# Designing a minibinder for a Planomonospora NYN domain

A binding site made largely of loops poses an awkward chemical problem. On this NYN domain-containing protein from *Planomonospora*, backbone groups, glutamines and arginines lie among hydrophobic side chains. A binder has to cover the greasy parts while compensating the polar ones for the water they lose.

Target sequence: MRNLSQGRTVHLLDVENLVGAPRPALGEVVTMMRLYRRRVPAGGMDQYVAAVNHGAMLPVGLALAGIQLLVRSGRDGADEALREVIRLDHLHIRFERVVIGSGDGAFTDLADWLRGRGVQVVVVSRPGALSRRLRRTAGQVISLEPPLDLAA

Starting 90-residue minibinder: MSLEEKIRNAKEDDQEELANELLKELGIEAEMTENTPQEEAKKIYKEVNKKLKEKYGMESKGSPLNPKGILNLYLDVIDKGKIAEIEKEQ

Predicted complex (target, then binder):
Amino acid sequence: MRNLSQGRTVHLLDVENLVGAPRPALGEVVTMMRLYRRRVPAGGMDQYVAAVNHGAMLPVGLALAGIQLLVRSGRDGADEALREVIRLDHLHIRFERVVIGSGDGAFTDLADWLRGRGVQVVVVSRPGALSRRLRRTAGQVISLEPPLDLAA
Amino acid sequence: MSLEEKIRNAKEDDQEELANELLKELGIEAEMTENTPQEEAKKIYKEVNKKLKEKYGMESKGSPLNPKGILNLYLDVIDKGKIAEIEKEQ
């Protein structure tokens, strides 16, 4: 398995899923992204694509300035937008590694498809929020656990 | 080492310099920094995409309007060219 700092990587961020809230506040997105960057090694040329519903567009856009933002409303809209990126943007040829920032089982078939084509698939999820199906398919799982030291 | 290889391996500290080296290579008389106003950065982005289409026959979308985004736009175009070659060999 190649190091996450080698080759081209794309990070697909389902922000509501990673935060665990349907309309995350600015501070929640900042906190989530700080933890993400701490836990998920990244190369200098990694690409990031974030997806949100319209209701979270402003706080997420402010928190994730400089990252491509896809806005898709409707039930599971952000999820659908990211899955379209996997299907349509030739990620399996353009990237050696795809990071799926979601524990949602809806990514399972596409994660399996990517792995079948030689792509390293990393799944990033909140603790306890990872679908069993997706866990089984992922080549690596990274949990967004906060540091244990809450007293300092 | 080729410009492409330098860009693929670029560290964060090198991205602004490499983006401007790419602009010069494409014949674009502009500079981009992390602080370039969005209106100006959008014009540079459009010009880069135009030059890449002229040179490689390919274009890409959806890059952030900053130095790293310009470098990724370039790499996306290069990768699309490699995809086209693979599909032609089928």

All structures and binding effects here were computed, and confirming them would take experiments. Each design made one mutation in the parent sequence, meaning the best binder up to that point.

## 1. Asp79 to His

Asp79, in the binder's fourth helix, formed a salt bridge with target Arg8 and rested against target Arg94. Applied to the parent sequence, histidine was predicted to be binding-neutral, and it was not kept.

His79 lay against target Arg8, hydrogen-bonding to it and to the backbone of target Leu4. These contacts may have made up for the lost salt bridge.

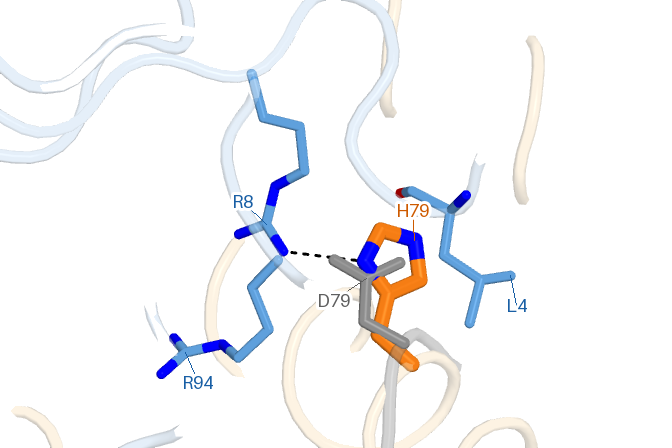
Binder Asp79 (gray) to His (orange), with target Leu4, Arg8 and Arg94 in blue. Dashes in these pictures mark polar contacts in a single prediction; the description keeps to bonds found in a majority of the models.

## 2. Gln15 to Val

Gln15, in the binder's second helix, hydrogen-bonded to the backbone of target Gly44 and leaned on target Met45. On this prediction, valine would make binding little different, so the parent sequence stayed.

Val15 only grazed those residues, and binder Lys68 lost its hydrogen bond to the backbone of target Asp46. Apparently these interactions were dispensable.

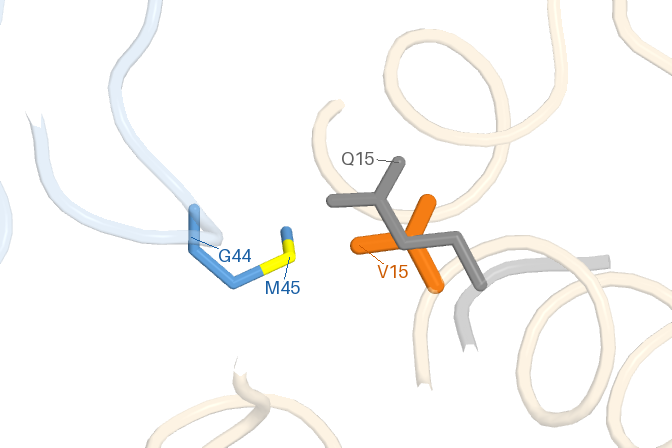
Binder Gln15 to Val, with target Gly44 and Met45.

## 3. Arg8 to Gly

The binder's own Arg8, in its first helix, sat near the target's Arg8, bringing like charges together. The glycine form was predicted to grip about as tightly and was set aside.

Gly8 brushed target Met45, while binder Ile83 gained contact with target Leu4. Any relief from repulsion may have been offset by glycine's tendency to destabilize helices.

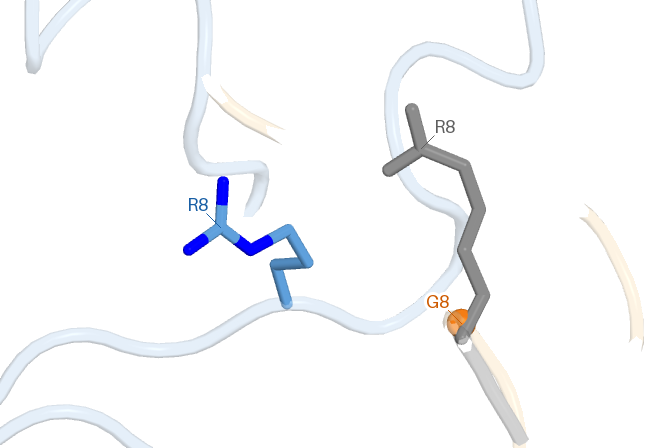
Binder Arg8 to Gly, with target Arg8.

## 4. Ala10 to Asp

Ala10, in a binder loop, nestled against target Met45. With aspartate there, binding was expected to go down, and alanine stayed.

The complex could not be modelled reliably, leaving the new contacts unknown. A plausible cost was stripping water from a carboxylate beside a hydrophobic methionine.

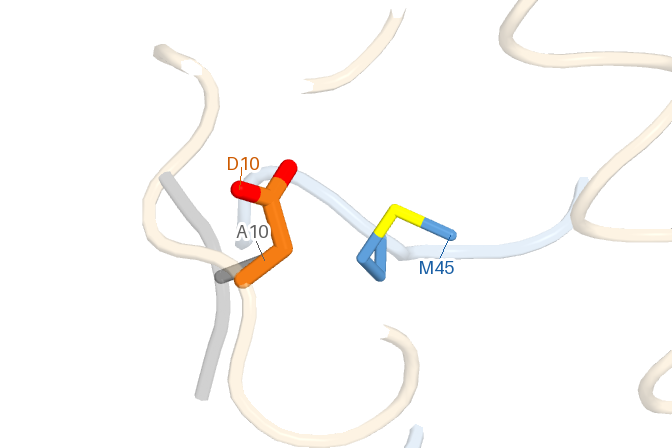
Binder Ala10 to Asp, with target Met45.

## 5. Ala10 to Glu

This design put the longer acid, glutamate, where binder Ala10 met target Met45. The mutation was predicted to disfavor binding and was dropped.

No dependable arrangement of the complex emerged. Extra reach did not rescue an acid here, suggesting trouble with charge, size or both.

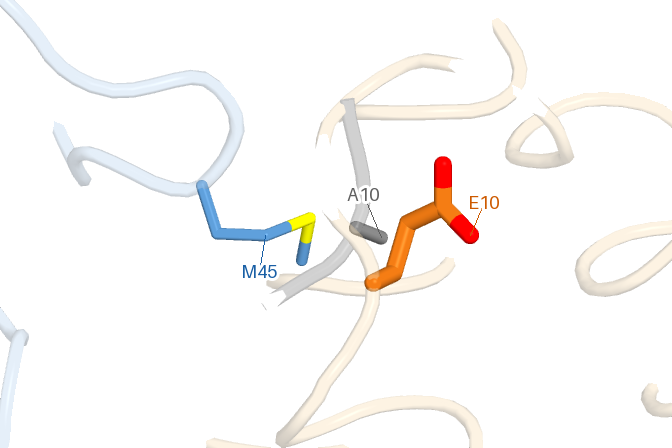
Binder Ala10 to Glu, with target Met45.

## 6. Gln15 to Glu

Glutamate kept the shape of binder Gln15, which touched target Gly44 and Met45, but added a negative charge. On this prediction, it would make binding weaker, so it was rejected.

The binder's placement was uncertain. Glutamate cannot donate a hydrogen bond as glutamine does, but neither can the tolerated valine, so charge was the likelier culprit.

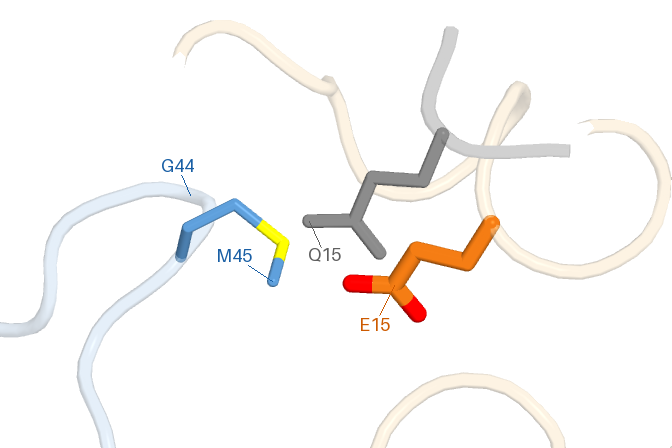
Binder Gln15 to Glu, with target Gly44 and Met45.

## 7. Leu75 to Met

Leu75, in the binder's fourth helix, made only glancing contact with target Arg8 and Met45. The methionine form held on about as tightly in the prediction and was not adopted.

Met75 skimmed target Arg8, and binder Arg8 gained a hydrogen bond to the backbone of target Leu4. Exchanging hydrophobic side chains probably offered the target's arginine nothing new.

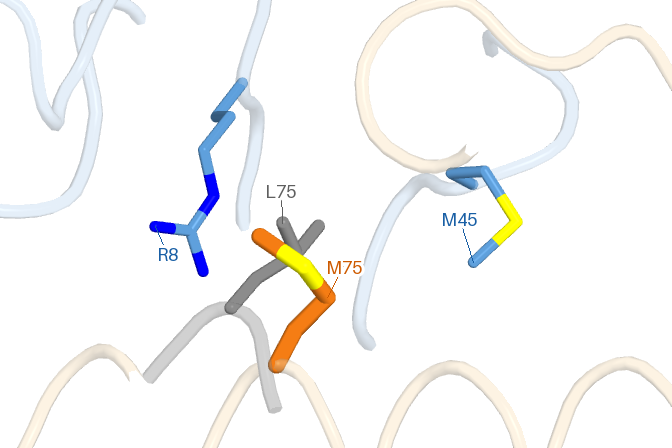
Binder Leu75 to Met, with target Arg8 and Met45.

## 8. Asn66 to Ser

Asn66, in a binder loop, lightly touched target Gly66. With serine in its place, computed binding stayed roughly flat, and the parent sequence stood.

Ser66 made no consistent contact with the target, suggesting that the original touch contributed little.

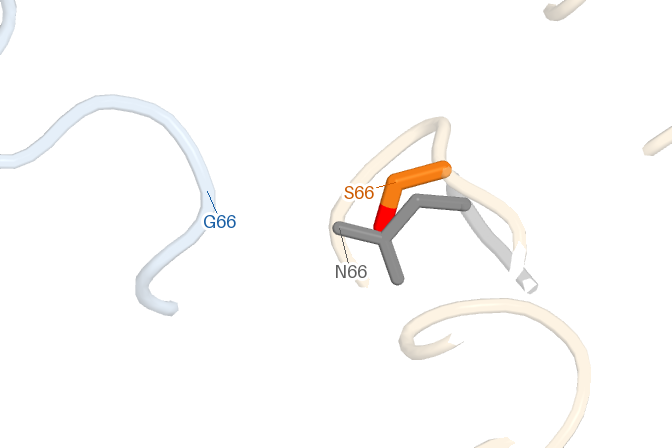
Binder Asn66 to Ser, with target Gly66.

## 9. Asp76 to Met

Asp76, in the binder's fourth helix, formed a salt bridge with target Arg94. Methionine was predicted to be essentially neutral for binding and was not carried forward.

Met76 only just reached target Gln47 and Arg94. The lost bridge may have been worth little on balance, since charges give up favorable interactions with water in order to pair.

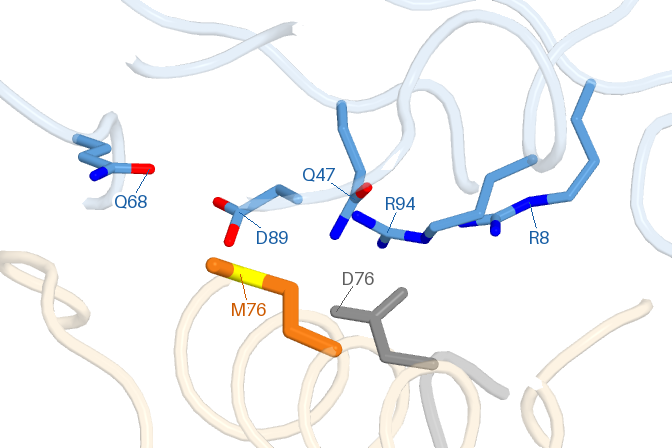
Binder Asp76 to Met, with target residues including Gln47 and Arg94.

## 10. Ile7 to Trp

Ile7, in the binder's first helix, had marginal contact with target Met45. On this prediction, tryptophan would weaken binding, so isoleucine remained.

There was no trustworthy bound structure to inspect. The large ring may have crowded target Met45 or disturbed the binder's own packing.

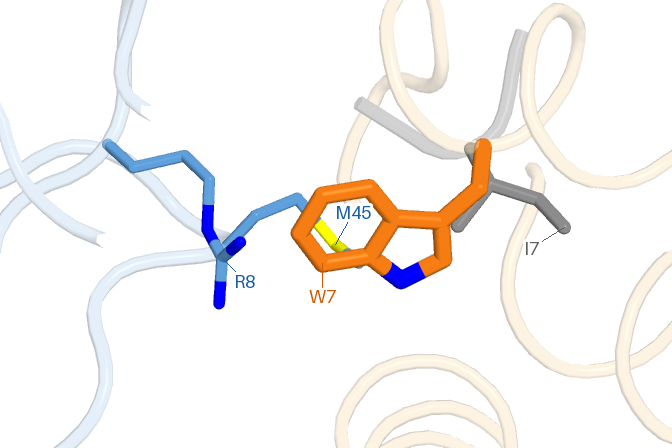
Binder Ile7 to Trp, with target Arg8 and Met45.

## 11. Ala10 to Leu

Leucine added hydrophobic bulk where binder Ala10 sat against target Met45. This form was predicted to grip less tightly and was discarded.

Its contacts could not be established. Since leucine and both acids all fared worse, the simplest inference was that this position had room only for a small side chain.

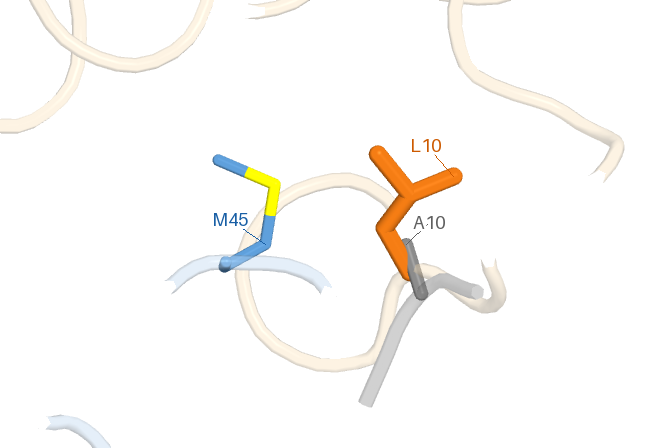
Binder Ala10 to Leu, with target Met45.

## 12. Ser63 to Lys

Ser63, in a binder loop, had no persistent contact with the target. With lysine there, binding was predicted to go up, and this design became the parent sequence.

Lys63 brushed target Gln47 and Gln68, while binder Asp76 gained a hydrogen bond to target Gln47. Lysine's length and terminal amine probably suited this polar patch, though some of the benefit may have been indirect.

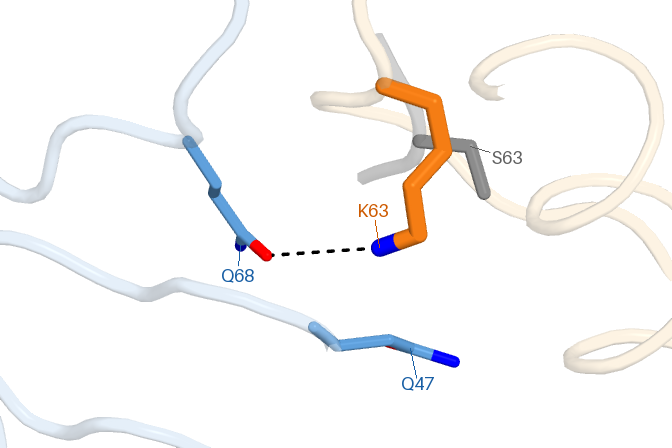
Binder Ser63 to Lys, with target Gln47 and Gln68.

## 13. Leu75 to Glu

Binder Leu75 still only grazed target Arg8 and Met45. Applied to the new parent sequence, glutamate was predicted to favor binding, and it was kept alongside Lys63.

Glu75 formed a salt bridge with target Arg8, and binder Ile83 settled against target Leu4. Methionine had changed little here in the earlier parent sequence, pointing to charge pairing as the likely advantage.

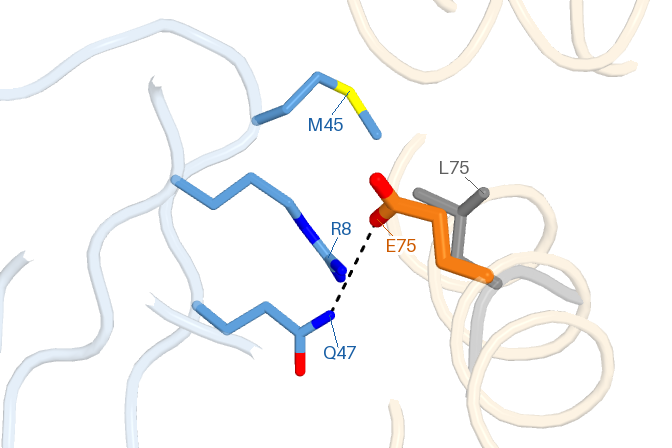
Binder Leu75 to Glu, with target Arg8, Met45 and Gln47.

## 14. Asn35 to Lys

Asn35 lay in a binder loop without lasting target contact. The lysine form was predicted to grip more tightly and became the parent sequence, retaining Lys63 and Glu75.

Lys35 did not engage the target either. Elsewhere, binder Lys63 gained a hydrogen bond to target Gln68, and binder Pro64 came to rest on target Ile67. The contacts did not explain how the mutation brought this about.

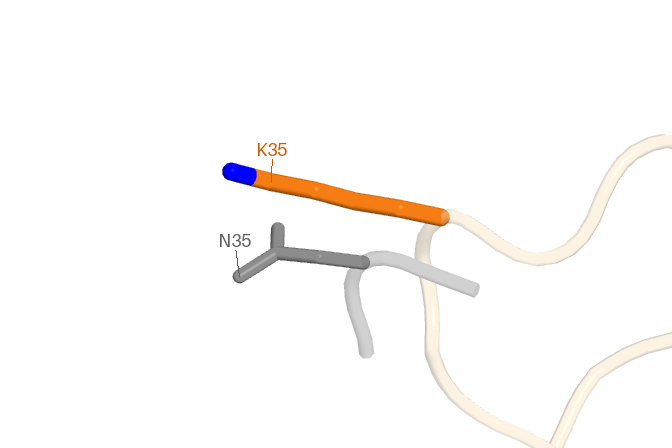
Binder Asn35 to Lys, with no target residue close enough to be drawn.

## 15. Asn66 to Tyr

Tyrosine replaced binder Asn66, the loop residue that lightly touched target Gly66. Predicted binding went down sharply, and the mutation was rejected.

Tyr66 found no steady partner on the target. Binder Ile86 gained contact with target Met1, while binder Arg8 lost a hydrogen bond to the backbone of target Gln6. These shifts hardly explained so large a drop. As serine had been tolerated earlier, the bulky ring may have distorted the loop.

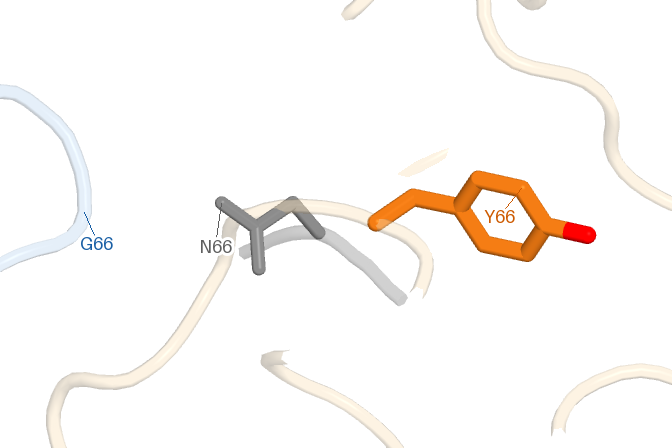
Binder Asn66 to Tyr, with target Gly66.

## What this target wants from a binder

The best design combined Ser63 to Lys, Leu75 to Glu and Asn35 to Lys. It was predicted to bind far better than the starting design, with a confidently modelled interface.

Final sequence: MSLEEKIRNAKEDDQEELANELLKELGIEAEMTEKTPQEEAKKIYKEVNKKLKEKYGMESKGKPLNPKGILNLYEDVIDKGKIAEIEKEQ

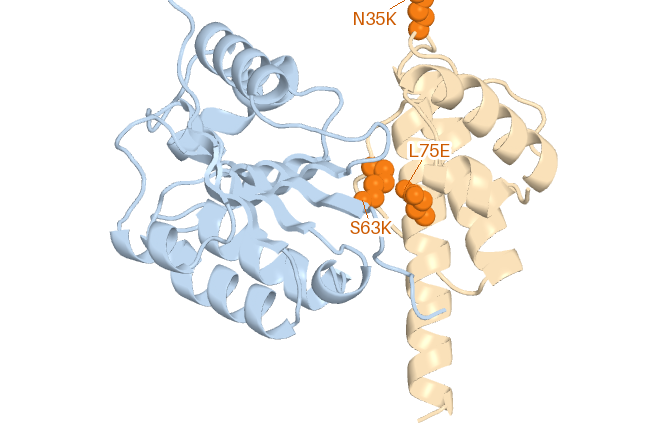
The final complex, with the target pale blue, the binder pale orange and the mutated side chains as orange spheres.

The predictions favored acidic side chains on the binder's fourth helix, facing the target's arginines. Glu75 paired with target Arg8, Asp76 with target Arg94, and Asp79 with both, although either aspartate could be replaced in the starting design with little effect. Farther along that helix, hydrophobic Ile83 lay against target Leu4, His90, Ile93 and Arg94.

At binder position 63, they favored a long hydrogen-bond donor, lysine, which reached target Gln47 and Gln68. Binder Asn72 also touched that Gln47, and binder Pro64 covered target Gly66 and Ile67. Lysine was preferred at binder position 35 too, for unclear reasons.

Around target Met45, they favored a small residue at binder position 10 and an uncharged one at 15. Binder Lys68 and Leu71 added packing there, with the lysine also hydrogen-bonding to the backbone of target Gly44 and Asp46. The predictions argued against acids at binder positions 10 and 15, extra bulk at 10, and large aromatic rings at 7 and 66.